# An antibody Fv against a lupin phytocyanin domain

The target was a phytocyanin domain-containing protein from Lupinus.

Target sequence: MVASMLFSMLVFYLKMVHAETYTVGDERGWTYNLAGWTEGKHFKIGDRVVFKYDPRKYDVVVIIGNKKAYDECITPAETVVYNTGNDEFLLSGGVNYFISNIPGQCEAGLKLAIETE

Starting heavy (HC) and light (LC) chains, each numbered sequentially: VH: DVQLQESGPSLVKPSQTLSLTCSVTGDSDELDVWSWIRKFPGNRLEYMGYVAPGDITYYNPSLKSRISITRDTSKNQYYLDLNSVTTEDTATYYCANINRGYWGQGTLVTVSA VL: DIVLTQSPATLSVTPGNSVSLSCRASQSVSNNLHWYQQKSHESPRLLIKFASQLVSGIPSRFSGSGSGTDFTLSINSVETEDFGMYFCQQDRNNQVTFGGGTKLEIK

The two are predicted to dock like this:
Amino acid sequence: MVASMLFSMLVFYLKMVHAETYTVGDERGWTYNLAGWTEGKHFKIGDRVVFKYDPRKYDVVVIIGNKKAYDECITPAETVVYNTGNDEFLLSGGVNYFISNIPGQCEAGLKLAIETE
Amino acid sequence: DVQLQESGPSLVKPSQTLSLTCSVTGDSDELDVWSWIRKFPGNRLEYMGYVAPGDITYYNPSLKSRISITRDTSKNQYYLDLNSVTTEDTATYYCANINRGYWGQGTLVTVSA
Amino acid sequence: DIVLTQSPATLSVTPGNSVSLSCRASQSVSNNLHWYQQKSHESPRLLIKFASQLVSGIPSRFSGSGSGTDFTLSINSVETEDFGMYFCQQDRNNQVTFGGGTKLEIK
């Protein structure tokens, strides 16, 4: 019982140590036309993404598994709009969709899809 | 620090096109979204539409066949055209960057024969 | 089609007293509700963003609360410069709509 618990805690710890944190857009931050930023990156469940931006200019909404809402730039009624300028999200399985809810921005390309492997 | 100034005619005849210019100075960005809003007599505000980067536009469905919003980023100017006006289009017109809270002072346009 | 309904339409108050202005949305806008003040012959002035975030430079006697469909703007100890129109505005789902306004006037 104790050895099984210690092994499980060790496995969990090792998975936590291998998680990555990405600053979306690197030095550009959360801005327009970031689709190319994901190239060469291998996102995993539990990795973190950080959205850095001027909160007077931008916001961010995460939409899990809803490609239609992402494509049409629709913020579902139950979702929360984040506007701290330094928003962190843990990646879920599947495609994690991020859009701006500020009118016009998502439509003009302020959006990003991140698929976990 | 952004300043917006609407300019254009204060009197327009019915059936003509209302054309307004928004001139923006200060800390503006080509990536900003610029909106037009009008306030009718009686204090009702109506969102008219926006122009966004890449010349992406949105128009209020109630105005869709009559409205055009364009921009000249080299002059930092944003334009409203409203076709076929009637006396019901009499209002104070504002340009704005709504999400940053910047509004022009507004320009009253009267539509009268 | 998100309709914002403000009440009361007119609110008379003696300076020094506190007031609350109501805004109700026809469907949830989460925290995407913003408050403006507009005085005669002036442009709208943003007071509160995202239901409760006081804008820099706005006096601390202003505060906002609420989420979803029911929102409140509160003014603690109204001052004479506070009289004028107050509008709520939402910007959910690429829709920008305004409430009909509340006129705050001297009693």
């Amino acid at each position: 019982m104790v050895a099984s618990m210690l092994f499980s805690m060790l496995v969990f710890y090792l998975k936590m140590v291998h998680a990555e944190t990405y600053t979306v857009g690197d030095e550009r931050g959360w801005t327009y036309n970031l689709a190319g930023w994901t190239e060469g990156k291998h996102f995993k469940i539990g990795d973190r993404v950080v959205f850095k931006y001027d909160p007077r200019k931008y916001d961010v909404v995460v939409i899990i598994g809803n490609k239609k809402a992402y494509d049409e730039c629709i913020t579902p009624a139950e979702t929360v709009v984040y506007n701290t300028g330094n928003d962190e999200f843990l990646l879920s399985g599947g495609v994690n969709y991020f859009i701006s809810n500020i009118p016009g921005q998502c439509e003009a390309g302020l959006k990003l899809a991140i698929e976990t492997e | 620090d952004v300043q917006l100034q609407e300019s254009g005619p204060s009197l327009v005849k019915p059936s003509q096109t209302l054309s307004l210019t928004c001139s923006v100075t200060g800390d503006s960005d080509e990536l900003d979204v610029w909106s037009w809003i009008r306030k009718f007599p009686g204090n009702r505000l109506e969102y008219m539409g926006y122009v966004a980067p890449g010349d992406i536009t949105y128009y209020n469905p109630s105005l869709k066949s009559r409205i055009s919003i364009t921009r000249d980023t080299s002059k930092n100017q944003y334009y409203l055209d409203l076709n076929s006006v009637t006396t019901e289009d009499t209002a104070t017109y504002y340009c704005a960057n709504i999400n940053r809270g910047y509004w022009g002072q507004g320009t009253l346009v009267t539509v009268s024969a | 089609d998100i309709v914002l309904t403000q009440s009361p339409a007119t609110l008379s108050v003696t300076p020094g007293n506190s007031v609350s202005l109501s805004c109700r949305a026809s469907q949830s806008v989460s925290n995407n509700l913003h408050w403006y003040q507009q005085k005669s012959h002036e442009s709208p002035r943003l007071l509160i963003k995202f239901a409760s975030q006081l804008v820099s430079g706005i006096p601390s006697r202003f505060s906002g609360s609420g989420s979803g469909t029911d929102f409140t703007l509160s003014i603690n100890s109204v001052e004479t410069e506070d009289f004028g129109m107050y509008f709520c505005q939402q910007d959910r789902n690429n829709q920008v709509t305004f409430g009909g306004g509340t006129k705050l006037e001297i009693k």

All structures and binding outcomes here were computed, and none was measured.

## Trial 1: HC Y50S and LC N31I

HC Tyr50 lay against target Pro103 and Gly104, hydrogen-bonding to the latter's backbone, while LC Asn31 grazed target Val81. With both swapped, the binder was predicted to fall far below its parent, the starting design. No reliable pose emerged. Losing the aromatic ring was a plausible cause, though neither swap was tested alone.

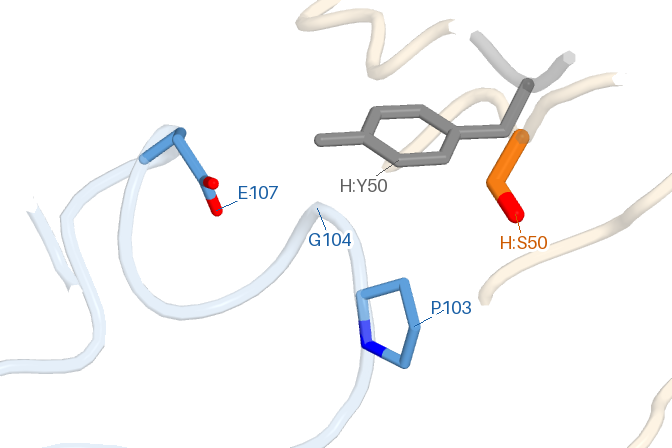
HC Y50S near Pro103, Gly104 and Glu107, with the old side chain gray, the new one orange and target residues blue. The close-ups each come from a single predicted structure, whose polar contacts are dashed; the description keeps to bonds found in a majority of the models.

## Trial 2: HC P53I/Y58R

HC Pro53 rested on target Tyr32 and Ala108; HC Tyr58 had no lasting contact. The swaps improved predicted binding, and this variant became the parent. HC Ile53 only brushed the same residues, but HC Arg58 formed a salt bridge with target Glu107, which also gained a hydrogen bond from HC Tyr50. Charge pairing probably helped, although the swaps were not separated.

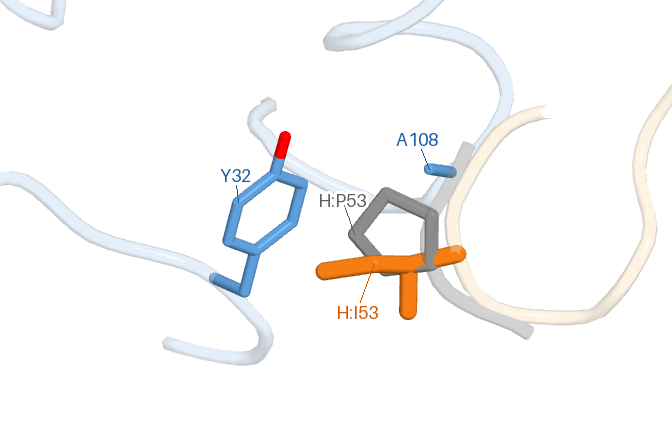
HC P53I beside target Tyr32 and Ala108.

## Trial 3: HC V33Y and LC V96M

HC Val33 touched target Gly104, and LC Val96 touched target Pro103. Against the parent, the variant was predicted to bind far more weakly. HC Tyr33 met target Ile102 and Pro103 instead, LC Met96 stayed on Pro103, and HC Tyr50 lost its bond to Glu107. The larger side chains may have crowded a closely fitted loop.

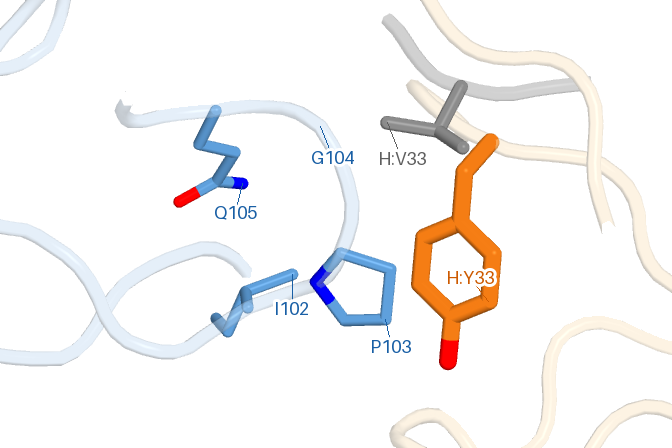
HC V33Y beside target Ile102, Pro103, Gly104 and Gln105.

## Trial 4: LC N32H

LC Asn32 made glancing contact with target Val81 and Asn101. The histidine variant was predicted to perform much like the parent, which was retained. The ring pressed against both residues and target Thr75, but LC Arg92 traded three hydrogen bonds for one, perhaps cancelling the benefit.

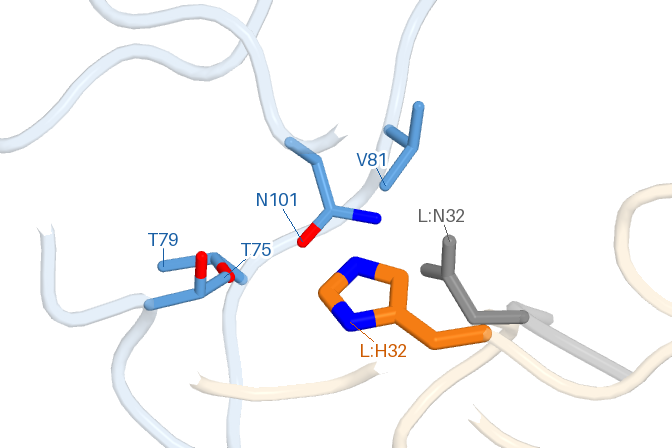
LC N32H among target Thr75, Thr79, Val81 and Asn101.

## Trial 5: LC R92K

LC Arg92 lay along target Thr75 and Ala77 and hydrogen-bonded to Pro76 and Thr79. Lysine reduced predicted binding. It preserved the charge and those bonds but no longer reached Thr75, suggesting that arginine's broader tip fitted this loop better.

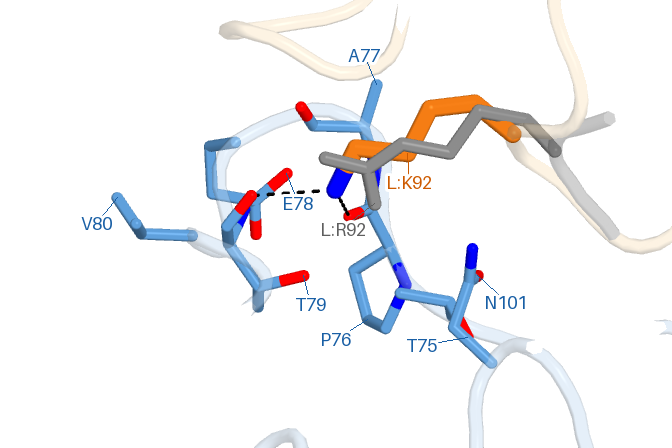
LC R92K beside target Thr75 through Val80 and Asn101.

## Trial 6: HC D32G and LC R92V

HC Asp32 nestled against target Tyr32 and Gln105, hydrogen-bonding to both, while LC Arg92 held the target's Thr75–Thr79 loop. Compared with the parent, predicted binding was far weaker. The variant had no dependable pose, possibly because two separate patches lost polar side chains at once.

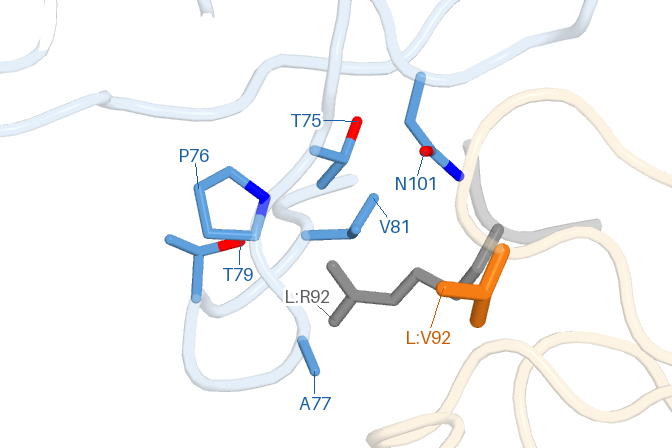
LC R92V laid onto the parent's pose, near target Thr75, Pro76, Ala77, Thr79, Val81 and Asn101.

## Trial 7: HC R100T and LC N94W

HC Arg100 leaned on target Arg56 and Lys57 and bonded to the Arg56 backbone, despite their like charges. LC Asn94 skimmed target Cys73, Pro103, Gly104 and Glu107. The variant was predicted to underperform the parent. HC Thr100 scarcely reached Arg56, and LC Trp94 settled on Pro103. Lost contact may have outweighed relief from repulsion, but the tryptophan could also have been responsible.

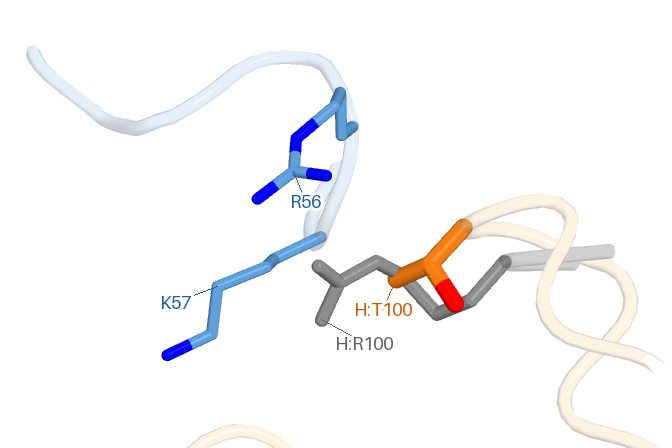
HC R100T beside target Arg56 and Lys57.

## Trial 8: LC F50S

LC Phe50 covered target Val81 and Asn83. Serine did essentially nothing to predicted binding, and the parent stood. LC Ser50 and LC Gln53 both hydrogen-bonded to Asn83, so polar contacts apparently compensated for the missing ring.

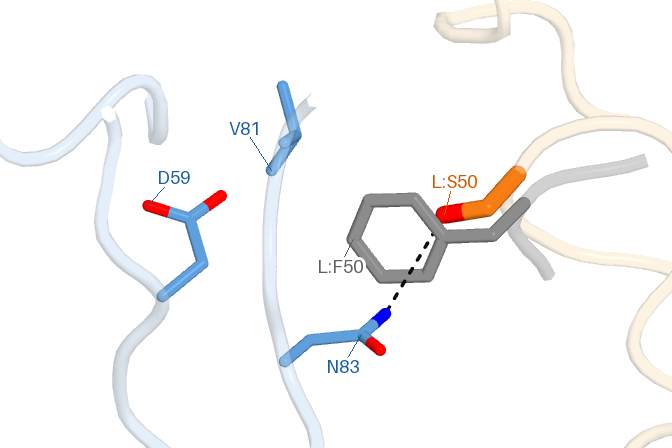
LC F50S near target Asp59, Val81 and Asn83.

## Trial 9: HC I98N and LC N32S

HC Ile98 had no persistent target contact, and LC Asn32 grazed target Val81 and Asn101. The variant was predicted to bind more tightly and became the parent. LC Ser32 hydrogen-bonded to Asn101, and LC Ser28 to the target's Ala77 backbone, although LC Arg92 lost several contacts. The small hydroxyl may have suited this spot, but HC Asn98, still off the target, could have contributed indirectly.

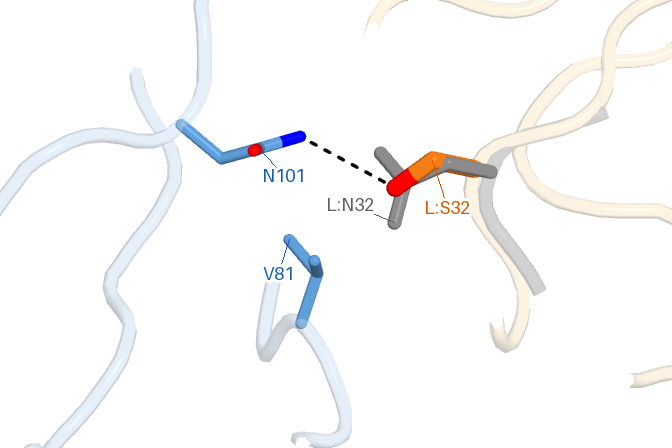
LC N32S beside target Val81 and Asn101.

## Trial 10: HC D32S and LC R92N

HC Asp32 still engaged target Tyr32 and Gln105, while LC Arg92 now rested only on target Ala77. With both replaced, the binder was predicted to trail the parent badly. HC Ser32 retained just the Gln105 bond, LC Asn92 barely met its loop, and hydrogen bonds to target Ala77, Asn101 and Glu107 disappeared. The shorter side chains may have unsettled the wider interface.

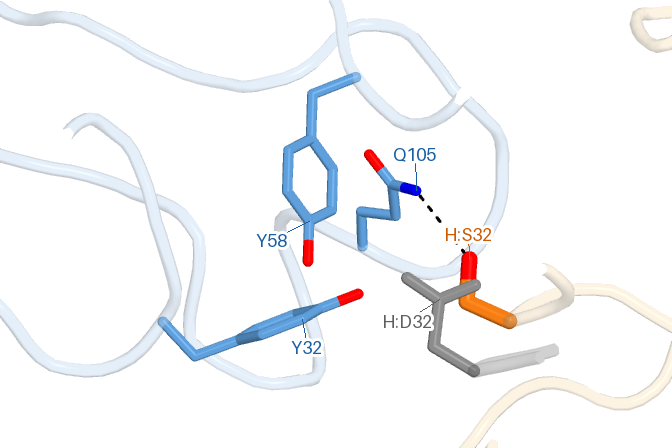
HC D32S near target Tyr32, Tyr58 and Gln105.

## Trial 11: HC N99H

HC Asn99 sat against target Ile102. Histidine left predicted binding about the same and was not adopted. It kept that contact, suggesting room for either side chain, while LC Lys49 gained a bond to the target's Pro55 backbone.

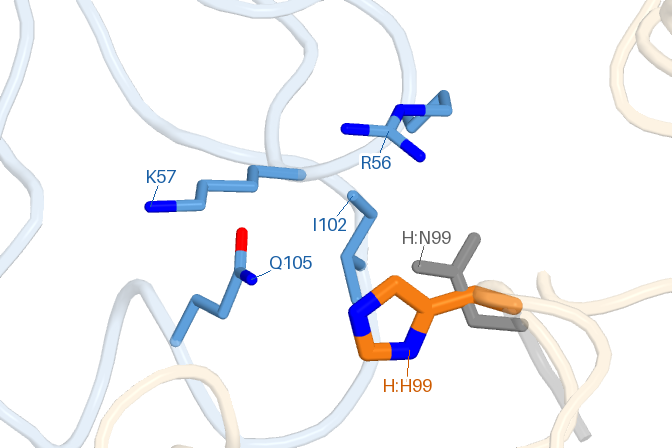
HC N99H near target Arg56, Lys57, Ile102 and Gln105.

## Trial 12: LC F50L

LC Phe50 now touched target Asp59 as well as Val81 and Asn83. The leucine variant was predicted to bind more tightly and became the parent. Leucine kept the Val81 and Asn83 contacts, LC Lys49 hydrogen-bonded to target Pro55 and Asn83, and LC Arg92 regained Thr75. Leucine probably preserved packing that serine had given up, while leaving neighbors more room than phenylalanine did.

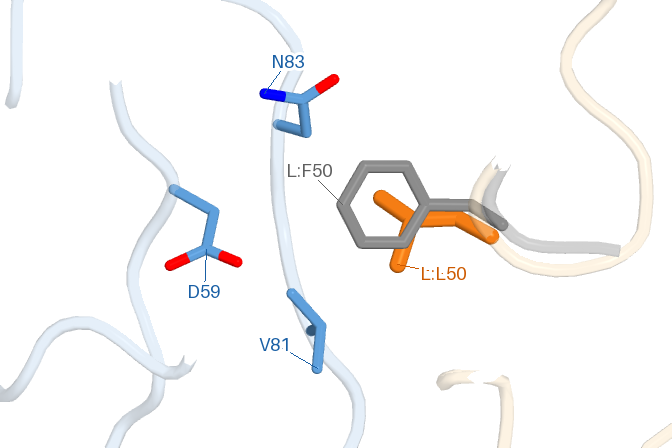
LC F50L near target Asp59, Val81 and Asn83.

## Trial 13: HC R58P

HC Arg58 formed the salt bridge with target Glu107. With proline there, the binder was predicted to fare far worse than the parent. HC Pro58 made no stable contact, and LC contacts with target Cys73 and Thr75 were lost. This supported a role for the charge pair, though proline may also have distorted the backbone.

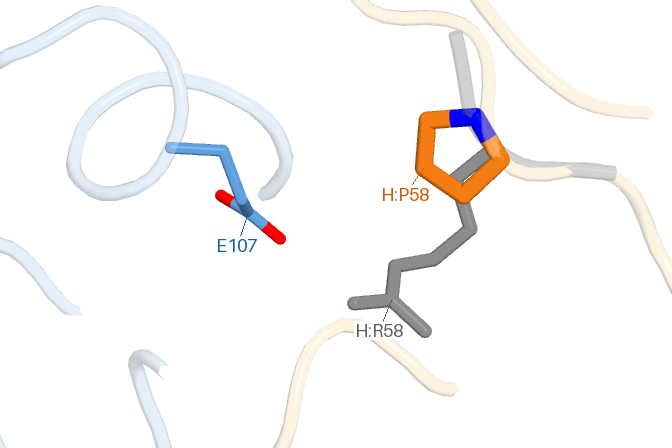
HC R58P beside target Glu107.

## Trial 14: HC A52P

HC Ala52 fitted against target Gly104. Proline sharply reduced predicted binding. It still touched Gly104, but HC Ile56 left target Glu107 and LC Asn94 lost its bond to the Gly104 backbone. The rigid ring may have shifted this snug junction.

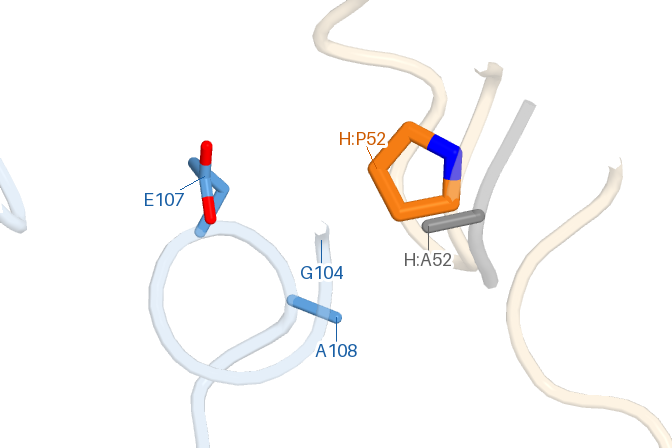
HC A52P near target Gly104, Glu107 and Ala108.

## Trial 15: HC V33P

HC Val33 also abutted target Gly104. Beside the parent, the proline variant was predicted to bind far more weakly. Its contact moved to target Pro103, while HC Asp32 lost its Gln105 bond and HC Asn99 left Ile102. Tyrosine had likewise abandoned Gly104, so valine's shape appeared to matter.

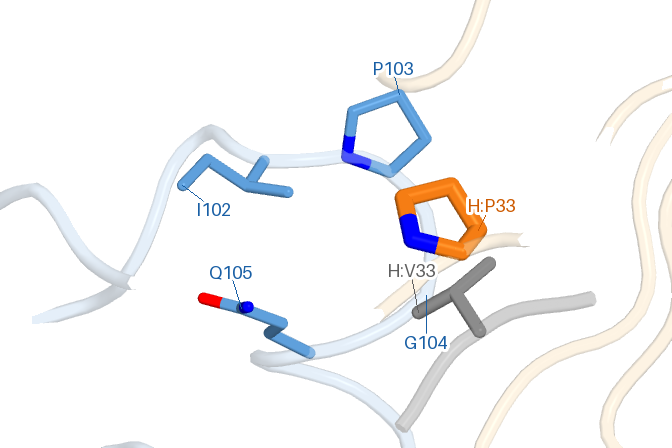
HC V33P beside target Ile102, Pro103, Gly104 and Gln105.

## Trial 16: HC N99H and LC Q53S

HC Asn99 touched target Ile102, and LC Gln53 brushed target Asn83. The variant was predicted to roughly match the parent and was not kept. Histidine again held Ile102, while serine made no consistent contact, implying that the glutamine contributed little.

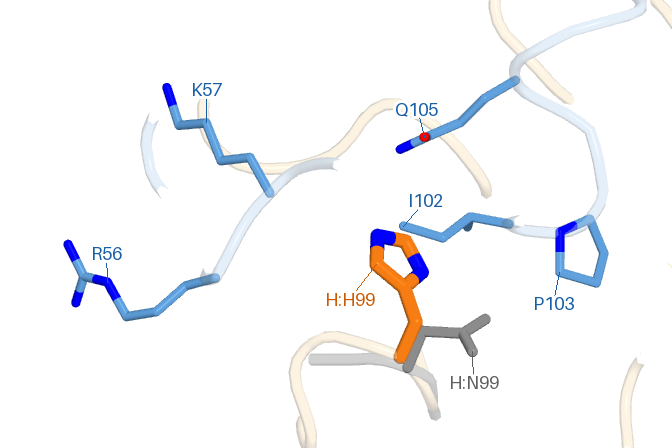
HC N99H near target Arg56, Lys57, Ile102, Pro103 and Gln105.

## What the target wants from a binder

The best design came from trial 12 and carried HC P53I/Y58R/I98N and LC N32S/F50L. Its modelled interface was confident, and its predicted binding far exceeded that of the starting design.

Final sequences: VH: DVQLQESGPSLVKPSQTLSLTCSVTGDSDELDVWSWIRKFPGNRLEYMGYVAIGDITRYNPSLKSRISITRDTSKNQYYLDLNSVTTEDTATYYCANNNRGYWGQGTLVTVSA VL: DIVLTQSPATLSVTPGNSVSLSCRASQSVSNSLHWYQQKSHESPRLLIKLASQLVSGIPSRFSGSGSGTDFTLSINSVETEDFGMYFCQQDRNNQVTFGGGTKLEIK

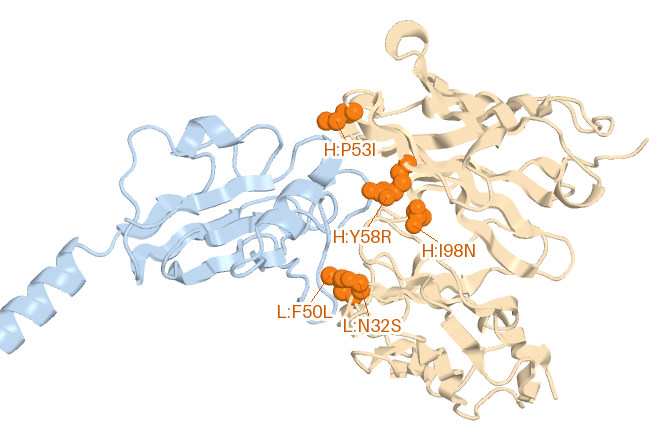
The final complex, with the target pale blue, the binder pale orange and side chains changed from the start as orange spheres.

The predictions favored a close fit around target Pro103 and Gly104, with compact HC Val33, HC Ala52 and LC Val96 beside aromatic HC Tyr50. They also favored polar partners nearby: positively charged HC Arg58 for target Glu107, and HC Asp32 for target Tyr32 and Gln105.

Elsewhere, they preferred arginine at LC 92 along target Thr75 and Ala77, and a medium-sized hydrophobic residue at LC 50 over target Val81 and Asn83. A small hydroxyl at LC 32 suited target Asn101, although that swap, like several others, was tested only in a pair. HC 99 accepted either asparagine or histidine.

The predictions argued against proline at HC 33, 52 or 58. With less certainty, they discouraged added bulk against target Pro103 and Gly104, and shorter side chains at HC 32, 50 and 100.